User: I have a 65-residue minibinder and its target, the anti-sigma F factor from Sporosarcina, possibly a single domain of it.
Target sequence: MNNEMMLSFVAIEENEALARMAMTCFITPLDPTIEEISEFKTIVSEAVTNAILHGYDCDGKSIVTIHATIEDDKVTMTVRDEGAGIANIEQAMEPMYTTRPHMERSGMGFTIMESFSDSLSVESNVGSGTVVKFEKRFSPVTETSRMR
Starting binder sequence: PPPDAELDVEVGEFKLRIELREGISRVIVETPGGVFTFEFRSYDDAHAFFEALAAEFVRIDAAAN

A model of the two together, with the target as the first chain:
Amino acid sequence: MNNEMMLSFVAIEENEALARMAMTCFITPLDPTIEEISEFKTIVSEAVTNAILHGYDCDGKSIVTIHATIEDDKVTMTVRDEGAGIANIEQAMEPMYTTRPHMERSGMGFTIMESFSDSLSVESNVGSGTVVKFEKRFSPVTETSRMR
Amino acid sequence: PPPDAELDVEVGEFKLRIELREGISRVIVETPGGVFTFEFRSYDDAHAFFEALAAEFVRIDAAAN
Repeated sequence: MNNEMMLSFVAIEENEALARMAMTCFITPLDPTIEEISEFKTIVSEAVTNAILHGYDCDGKSIVTIHATIEDDKVTMTVRDEGAGIANIEQAMEPMYTTRPHMERSGMGFTIMESFSDSLSVESNVGSGTVVKFEKRFSPVTETSRMR
Repeated sequence: PPPDAELDVEVGEFKLRIELREGISRVIVETPGGVFTFEFRSYDDAHAFFEALAAEFVRIDAAAN
């Protein structure tokens, strides 16, 4: 199973839900388990919310871009913004970190994203934006017989 | 005429269409929150995605009524 998709939409808070639903539709051919769907939705939600809120401050005009591929049982996904960027990536990857004191969500959700993915990386430059990339392998379809 | 031309569907406030131009297949979703553009390398992949997404919108619209 191979597929590739590029998705774009404007940075408003309500667009996170449609982006998450669309990405769930994208992985449907992998026949994911309920648990795999839940974990994937969480990763997508946190990464997209970071781009909308922390990247663009919900400006309603800037563009979030998602690039996603399926290679057999592996999904690779990047969420890109060209917004504010992250000054100290190492600090931002620590649990409980936030750059917005009035927001009490722990950090930018990188801990939960990392826990639900097989690989997570973040590239960011202040004033140039952030790219969050993750990989997740899904369970292969179970063979019901090995008869020959 | 072959069905490889544009398809479109309206569900509630959402307008979905698929288009093929020079080997690039796009699914376009017009929403109250703006336009979502999905690009694929294969029409079959775009078409399968279009149907899955349209079905999800139908489920959401039915639940709202």
Where does the binder sit?

Advisor: It sits against one strand and two helical stretches of the target. The binder's strand 4 runs beside the target's Asn2–Val10 strand, with backbone hydrogen bonds from Thr37 to the target's Ser8 and from Glu39 to its Met6. Phe36, Phe38 and Phe40 on that strand, with Phe49, Leu53 and Phe57 on helix 1, cover a greasy surface that includes the target's Met5, Leu7, Phe9, Leu18, Met21, Ala22 and Phe26. At the rim, Arg41 forms a salt bridge with the target's Glu4. All of this is computed, not measured: the structures are models, and so is every verdict on binding, which comes from software judging those modelled interfaces.

User: Let's call the best design so far the reference. True or false: compared with it, Val35Trp plus Asp45Thr changes binding very little.

Advisor: False; predicted binding deteriorates badly, and the reference stays. Before the change, Val35 on strand 4 only grazes the target's Ser8 and Phe9, while Asp45, on helix 1, rests against its Asn3. The model finds no reliable placement for the double mutant, so there are no new contacts to read. Trp's much larger size may be hard to fit at 35, but this design doesn't separate the two mutations.

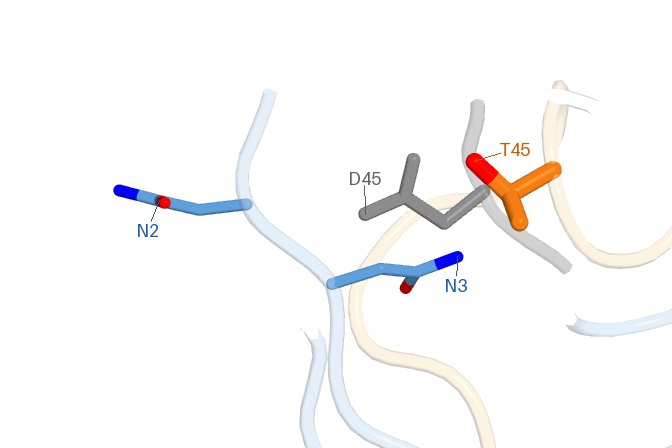
Close-up of Asp45Thr, with the old side chain in gray, the new one in orange and the target's Asn2 and Asn3 in blue. In every panel, a dashed line is a polar contact in that particular model; the text follows the consensus of the predictions, so the two can differ.

User: True or false: with Glu39Met, Asp45Leu and Glu56Met together, the binder no longer binds as well as the reference.

Advisor: True; it is predicted to bind far less well, so none of the three is kept. The contacts don't show why. Met39 keeps the backbone pairing with the target's Met6, Leu45 still touches Asn3, and Met56 keeps Met21 and adds Cys25. The trio does swap three acidic side chains for greasy ones, and that loss of charge may matter more than the added contact.

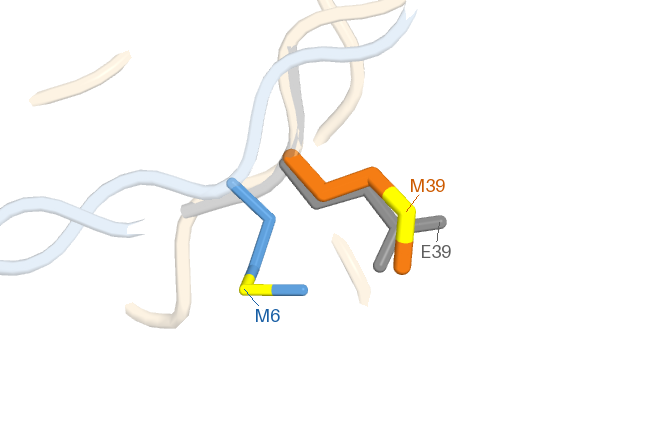
Close-up of Glu39Met beside the target's Met6.

User: How is binding affected by Gly33Asn with Arg41Pro?

Advisor: It isn't, really: the prediction is about level, and the reference stays. Position 33 is in the loop before strand 4, where its backbone hydrogen-bonds to the target's Asn15, and Asn33 keeps that bond. Pro41 still lies against the target's Glu4 but can't form Arg41's salt bridge. That charge pair therefore seems to contribute little here, unless Asn33 offsets its loss.

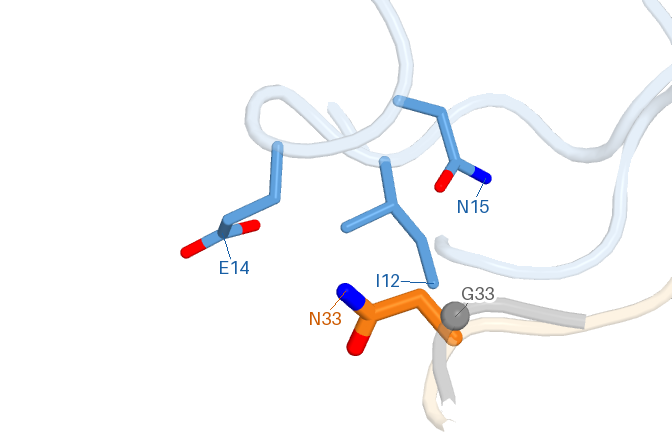
Close-up of Gly33Asn near the target's Ile12, Glu14 and Asn15.

User: Is the Phe36Ile, Arg41Lys design better, worse, or the same as the reference?

Advisor: Worse, by the model's estimate, so neither mutation is carried forward. Phe36 lies across the target's Leu7, Phe9, Asn15, Leu18 and Ala19; Ile36 reaches only Phe9 and Leu18. The backbone bonds from Gly33 and Thr37 also disappear, although Leu53 gains Met21 and Cys25. Lys41 keeps the salt bridge with Glu4, so the smaller side chain at 36 is the likelier problem.

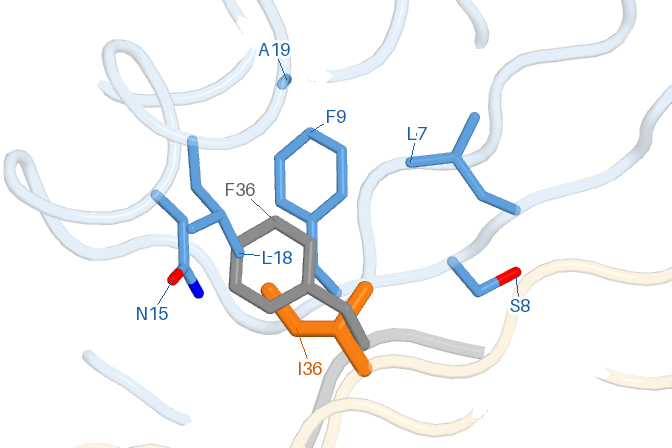
Close-up of Phe36Ile with the target's Leu7, Ser8, Phe9, Asn15, Leu18 and Ala19.

User: How does binding shift, if at all, with Phe36Tyr and Ala52Met?

Advisor: It shifts sharply downward in the prediction, and the reference is unchanged. Tyr36 gains a hydrogen bond to the target's Asn15 but loses Leu7 and Ala19. On helix 1, Met52 extends contact from Cys25 to Thr28 and Pro29. Against those gains, the backbone bonds of Gly33 and Thr37 are lost, as is Phe57's contact with Leu18. A polar hydroxyl may suit this greasy patch poorly, though the pair was only judged together.

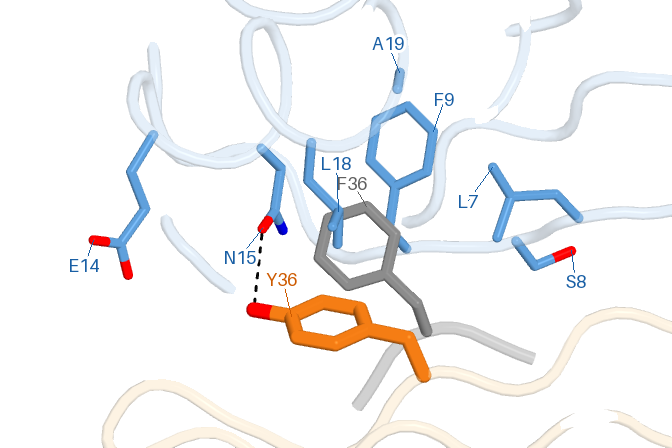
Close-up of Phe36Tyr with the target's Leu7, Ser8, Phe9, Glu14, Asn15, Leu18 and Ala19.

User: True or false: Pro1Ser, Ala5Lys and Arg41Pro together change binding very little.

Advisor: False; predicted binding improves, and all three mutations enter the reference. The contacts don't explain the gain. Positions 1 and 5 have no steady contact with the target before or after, and Pro41 keeps its place against Glu4 while giving up the salt bridge. The credit can't be divided among the three, but Arg41 is evidently not essential.

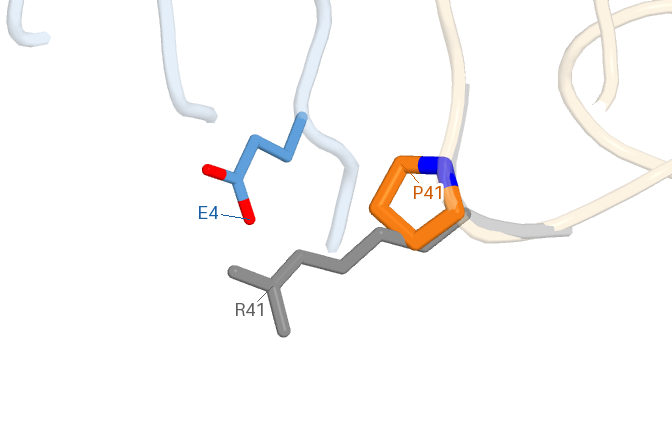
Close-up of Arg41Pro beside the target's Glu4.

User: True or false: with Ala52Leu and Ala54Leu added, the binder no longer binds as well as the reference.

Advisor: False; it is predicted to bind better, and both mutations are carried forward. Ala52 barely meets the target's Cys25, whereas Leu52 packs against Cys25, Thr28 and Pro29. Residue 54 has no steady contact either way. The larger greasy side chain at 52 is the likelier source of the gain, although Leu54 was never judged alone.

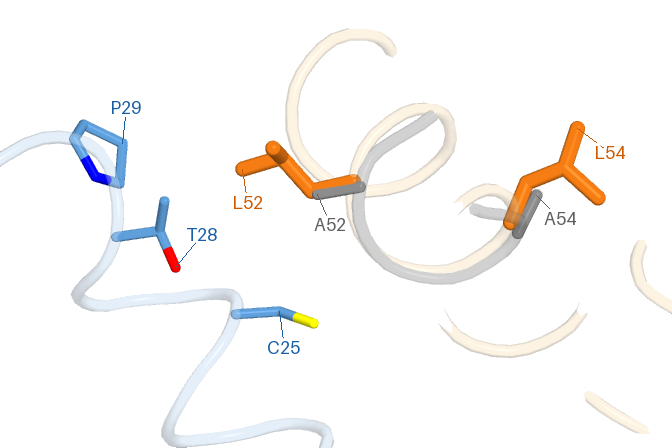
Close-up of Ala52Leu and Ala54Leu with the target's Cys25, Thr28 and Pro29.

User: How is binding affected by Gly33Asn with Ala55Pro?

Advisor: Hardly at all, according to the prediction, and the reference stays. Asn33 again keeps the backbone bond to the target's Asn15. Residue 55, on helix 1, has no steady contact as Ala or as Pro, while nearby Leu53 picks up Met21. With the main contacts intact, a level result is unsurprising.

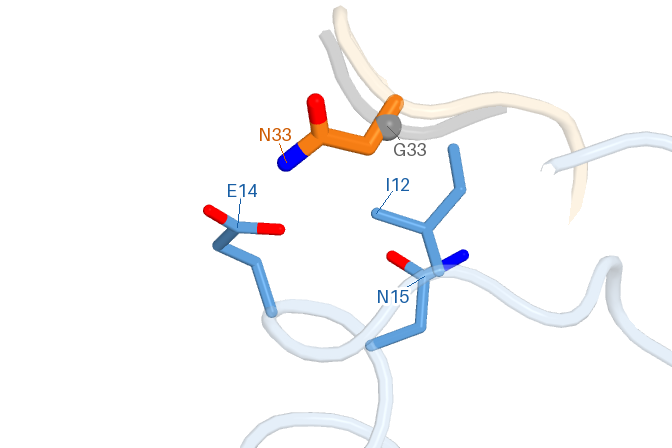
Close-up of Gly33Asn near the target's Ile12, Glu14 and Asn15.

User: Is the design with Lys5Ala, Phe36Arg and Leu52Ala better, worse, or the same?

Advisor: Much worse, as predicted, so the reference keeps Lys5, Phe36 and Leu52. The model can't place this variant with confidence, which leaves no new contacts to compare. What is at stake is clear, though: Phe36 covers five target residues and Leu52 covers three. Putting a positive charge on the greasy patch around Leu7, Phe9 and Leu18 is a plausible cause, with the trimmed residue 52 perhaps adding to it.

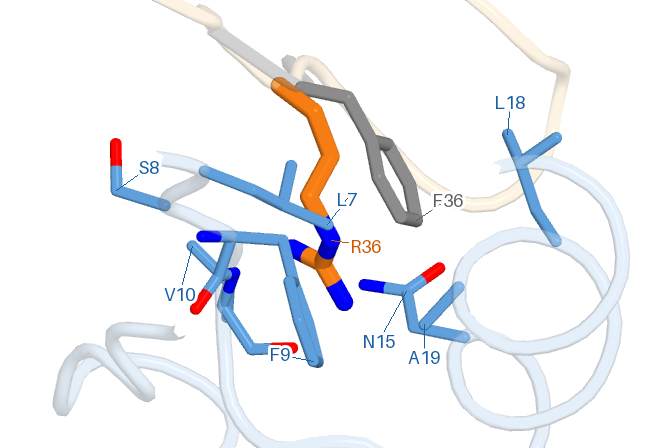
Close-up of Phe36Arg, laid onto the earlier design's pose, with the target's Leu7, Ser8, Phe9, Val10, Asn15, Leu18 and Ala19.

User: Does binding shift with Gly33Asn and Asp45Thr?

Advisor: It doesn't shift appreciably in the prediction, and the reference stays. Asn33 holds the backbone bond to the target's Asn15 and now also touches Ile12; Thr45 still rests on Asn3. Thr is thus tolerated at 45 in this setting, which casts more suspicion on Trp35 in the first design, though the two backgrounds differ.

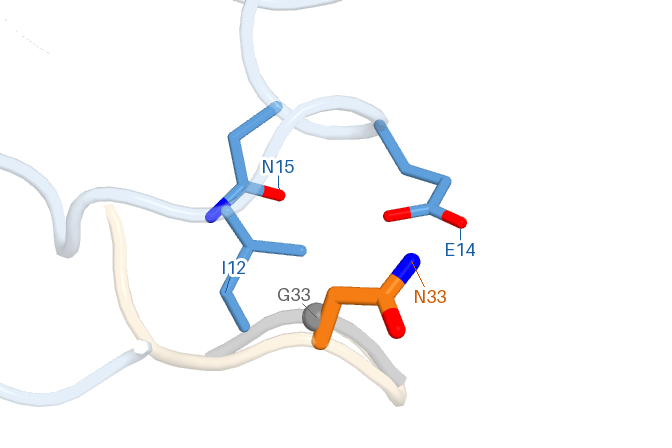
Close-up of Gly33Asn near the target's Ile12, Glu14 and Asn15.

User: True or false: Thr31Arg, Gly33Lys and Phe38Tyr change binding very little.

Advisor: False; predicted binding deteriorates severely, and the reference is kept. Thr31 only brushes the target's Asn15 and Leu18, but Phe38 is buried against Met5, Leu7 and Ala22. No trustworthy pose emerges for the variant. Tyr38 would bring a polar group to a greasy pocket, and the loop gains two positive charges; either could be responsible.

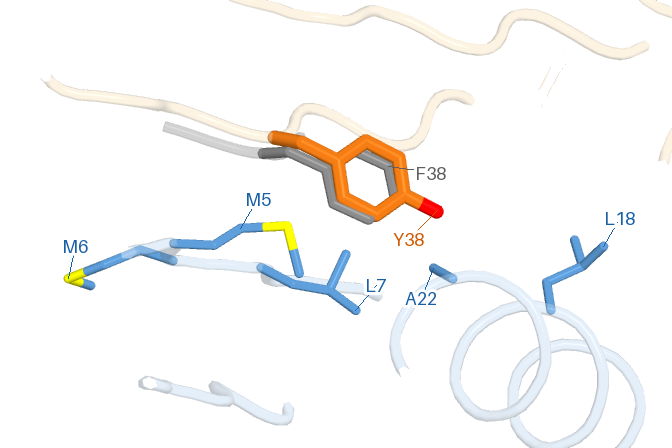
Close-up of Phe38Tyr with the target's Met5, Met6, Leu7, Leu18 and Ala22.

User: True or false: with Phe36Val and Phe57Asp, the binder no longer binds as well.

Advisor: True; the predicted loss is large, and neither mutation is kept. Val36 still meets the target's Leu7, Phe9 and Leu18 but loses Asn15 and Ala19. Phe57, on helix 1, packs on Leu18 and Met21, and Asp57 barely reaches Met21. Gly33's backbone bond and Leu52's contact with Pro29 go too. A smaller side chain at one site and a charge at the other both plausibly weaken the greasy contact.

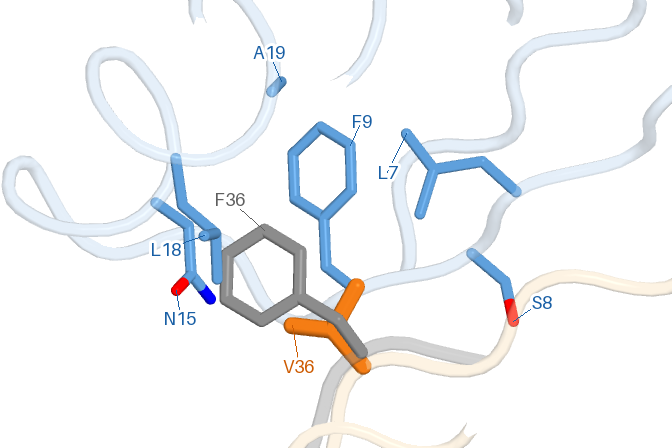
Close-up of Phe36Val with the target's Leu7, Ser8, Phe9, Asn15, Leu18 and Ala19.

User: How is binding affected by Thr31Val, Phe36Tyr and Phe49Asn?

Advisor: Very negatively, the model predicts, so the reference stands. Phe49 on helix 1 normally packs against the target's Met5, Ala22, Cys25 and Phe26. The variant has no dependable pose, so its contacts can't be compared. Asn49 is smaller and polar, a poor match for that pocket, but Tyr36 may share the blame.

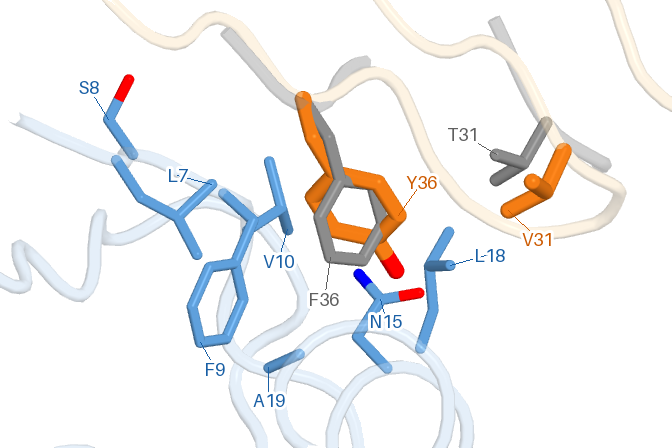
Close-up of Phe36Tyr and Thr31Val, laid onto the earlier design's pose, with the target's Leu7, Ser8, Phe9, Val10, Asn15, Leu18 and Ala19.

User: Is the Thr31Leu, Asp45Ser, Phe49Trp design better, worse, or the same?

Advisor: Far worse, in the prediction, and nothing is carried forward. Trp49 keeps all four of Phe49's contacts and adds a hydrogen bond to the backbone of the target's Ala22, while Leu31 now packs on Leu18. Yet Ser45 nearly loses Asn3, Leu53 loses Ala22, and Gly33 loses its backbone bond. Trp's extra bulk may disturb its surroundings, but the contacts alone don't settle it.

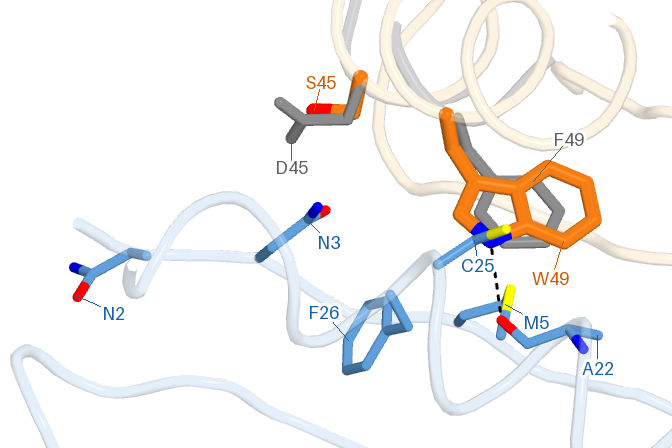
Close-up of Phe49Trp and Asp45Ser with the target's Asn2, Asn3, Met5, Ala22, Cys25 and Phe26.

User: How does binding shift, if at all, with Phe49Tyr and Phe57Gln?

Advisor: It shifts strongly downward, by prediction, and the reference keeps both Phe residues. Tyr49 gains a hydrogen bond to the backbone of the target's Ala22 but no longer packs on that residue. Gln57 loses Leu18 and only skims Met21. Thr31 picks up Leu18, while Asp45 loses Asn3. Both mutations add polarity where the target is mostly greasy, which probably costs more than the new bond returns.

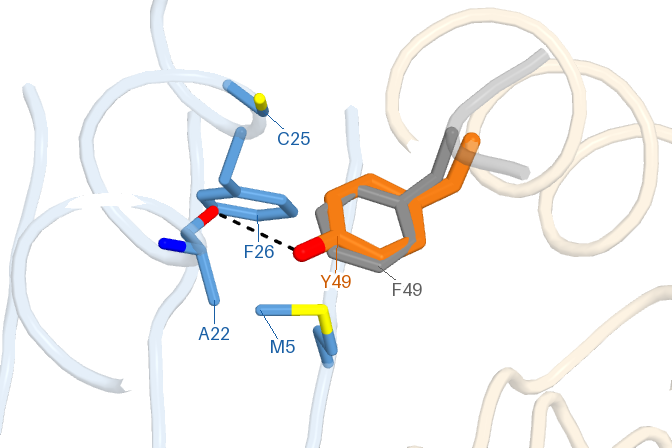
Close-up of Phe49Tyr with the target's Met5, Ala22, Cys25 and Phe26.

User: True or false: Asp45Asn with Leu53Val changes binding very little.

Advisor: True; the prediction is about even, and the reference stays. Asn45 keeps its contact with the target's Asn3 and adds hydrogen bonds to Asn3 and to the backbone of Asn2. Val53 trades Ala22 for Cys25, and Leu52 loses Pro29. The new polar bonds may simply be balanced by the weaker greasy packing.

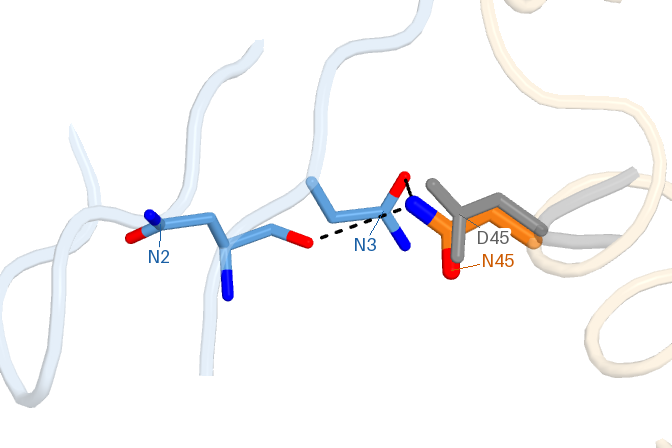
Close-up of Asp45Asn with the target's Asn2 and Asn3.

User: True or false: with Phe38Val, Pro41His and Asp45Ser, the binder no longer binds as well.

Advisor: True; it is predicted to bind less well, so the reference is retained. Val38 keeps only Met5 of the target's Met5, Leu7 and Ala22. His41 still lies against Glu4, but Ser45 barely meets Asn3. Leu53 gains Met21 and Cys25, and Phe36 gains Ala22 but loses Asn15; Gly33's backbone bond and Leu52's contact with Pro29 vanish. The smaller side chain at 38 is a likely contributor, not a proven one.

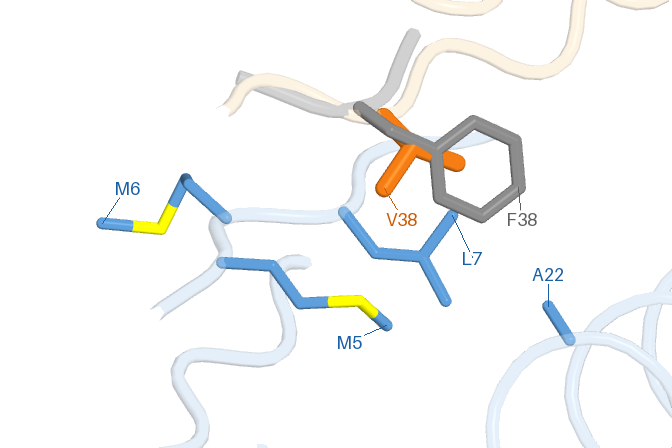
Close-up of Phe38Val with the target's Met5, Met6, Leu7 and Ala22.

User: Which design is the best of all these, then?

Advisor: The reference as it now stands: the start plus Pro1Ser, Ala5Lys, Arg41Pro, Ala52Leu and Ala54Leu. It is predicted to bind better than the start, with a confidently modelled interface.
Final binder sequence: SPPDKELDVEVGEFKLRIELREGISRVIVETPGGVFTFEFPSYDDAHAFFELLLAEFVRIDAAAN

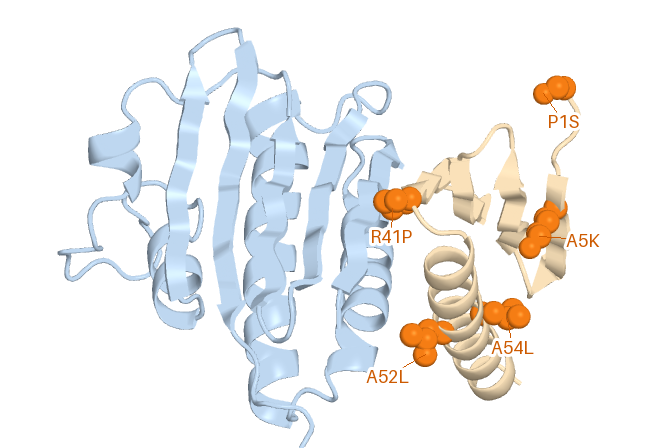
The whole final complex, with the target in pale blue, the binder in pale orange and the side chains that differ from the start as orange spheres.

User: So what does this target want from a binder?

Advisor: The predictions favor a strand that pairs with the target's Met6 and Ser8, and a helix that packs broadly on its helical surface. Large, greasy aromatic side chains carry the interface: Phe36, Phe38, Phe49 and Phe57. Every design that replaces one of them is predicted to be worse, whether the newcomer is smaller, polar, charged or, at 49, the bulkier Trp. Other mutations were always present, so the cost of each swap remains uncertain. New hydrogen bonds from Tyr36, Tyr49 or Trp49 didn't rescue those designs.

At 52, a medium-sized greasy residue such as Leu looks favorable, because it reaches the target's Cys25, Thr28 and Pro29. Met52 reaches them too, but it was only seen alongside Tyr36.

The rim is more forgiving. Asn is tolerated at 33, where the backbone makes the bond to the target's Asn15. Position 45 accepts Asn, and Thr in one of two settings, while Leu and Ser appear only in losing combinations. At 41, Pro can replace Arg despite the lost salt bridge with Glu4. What to avoid, above all, is putting charge or polarity into the greasy core, or shrinking the side chains that fill it.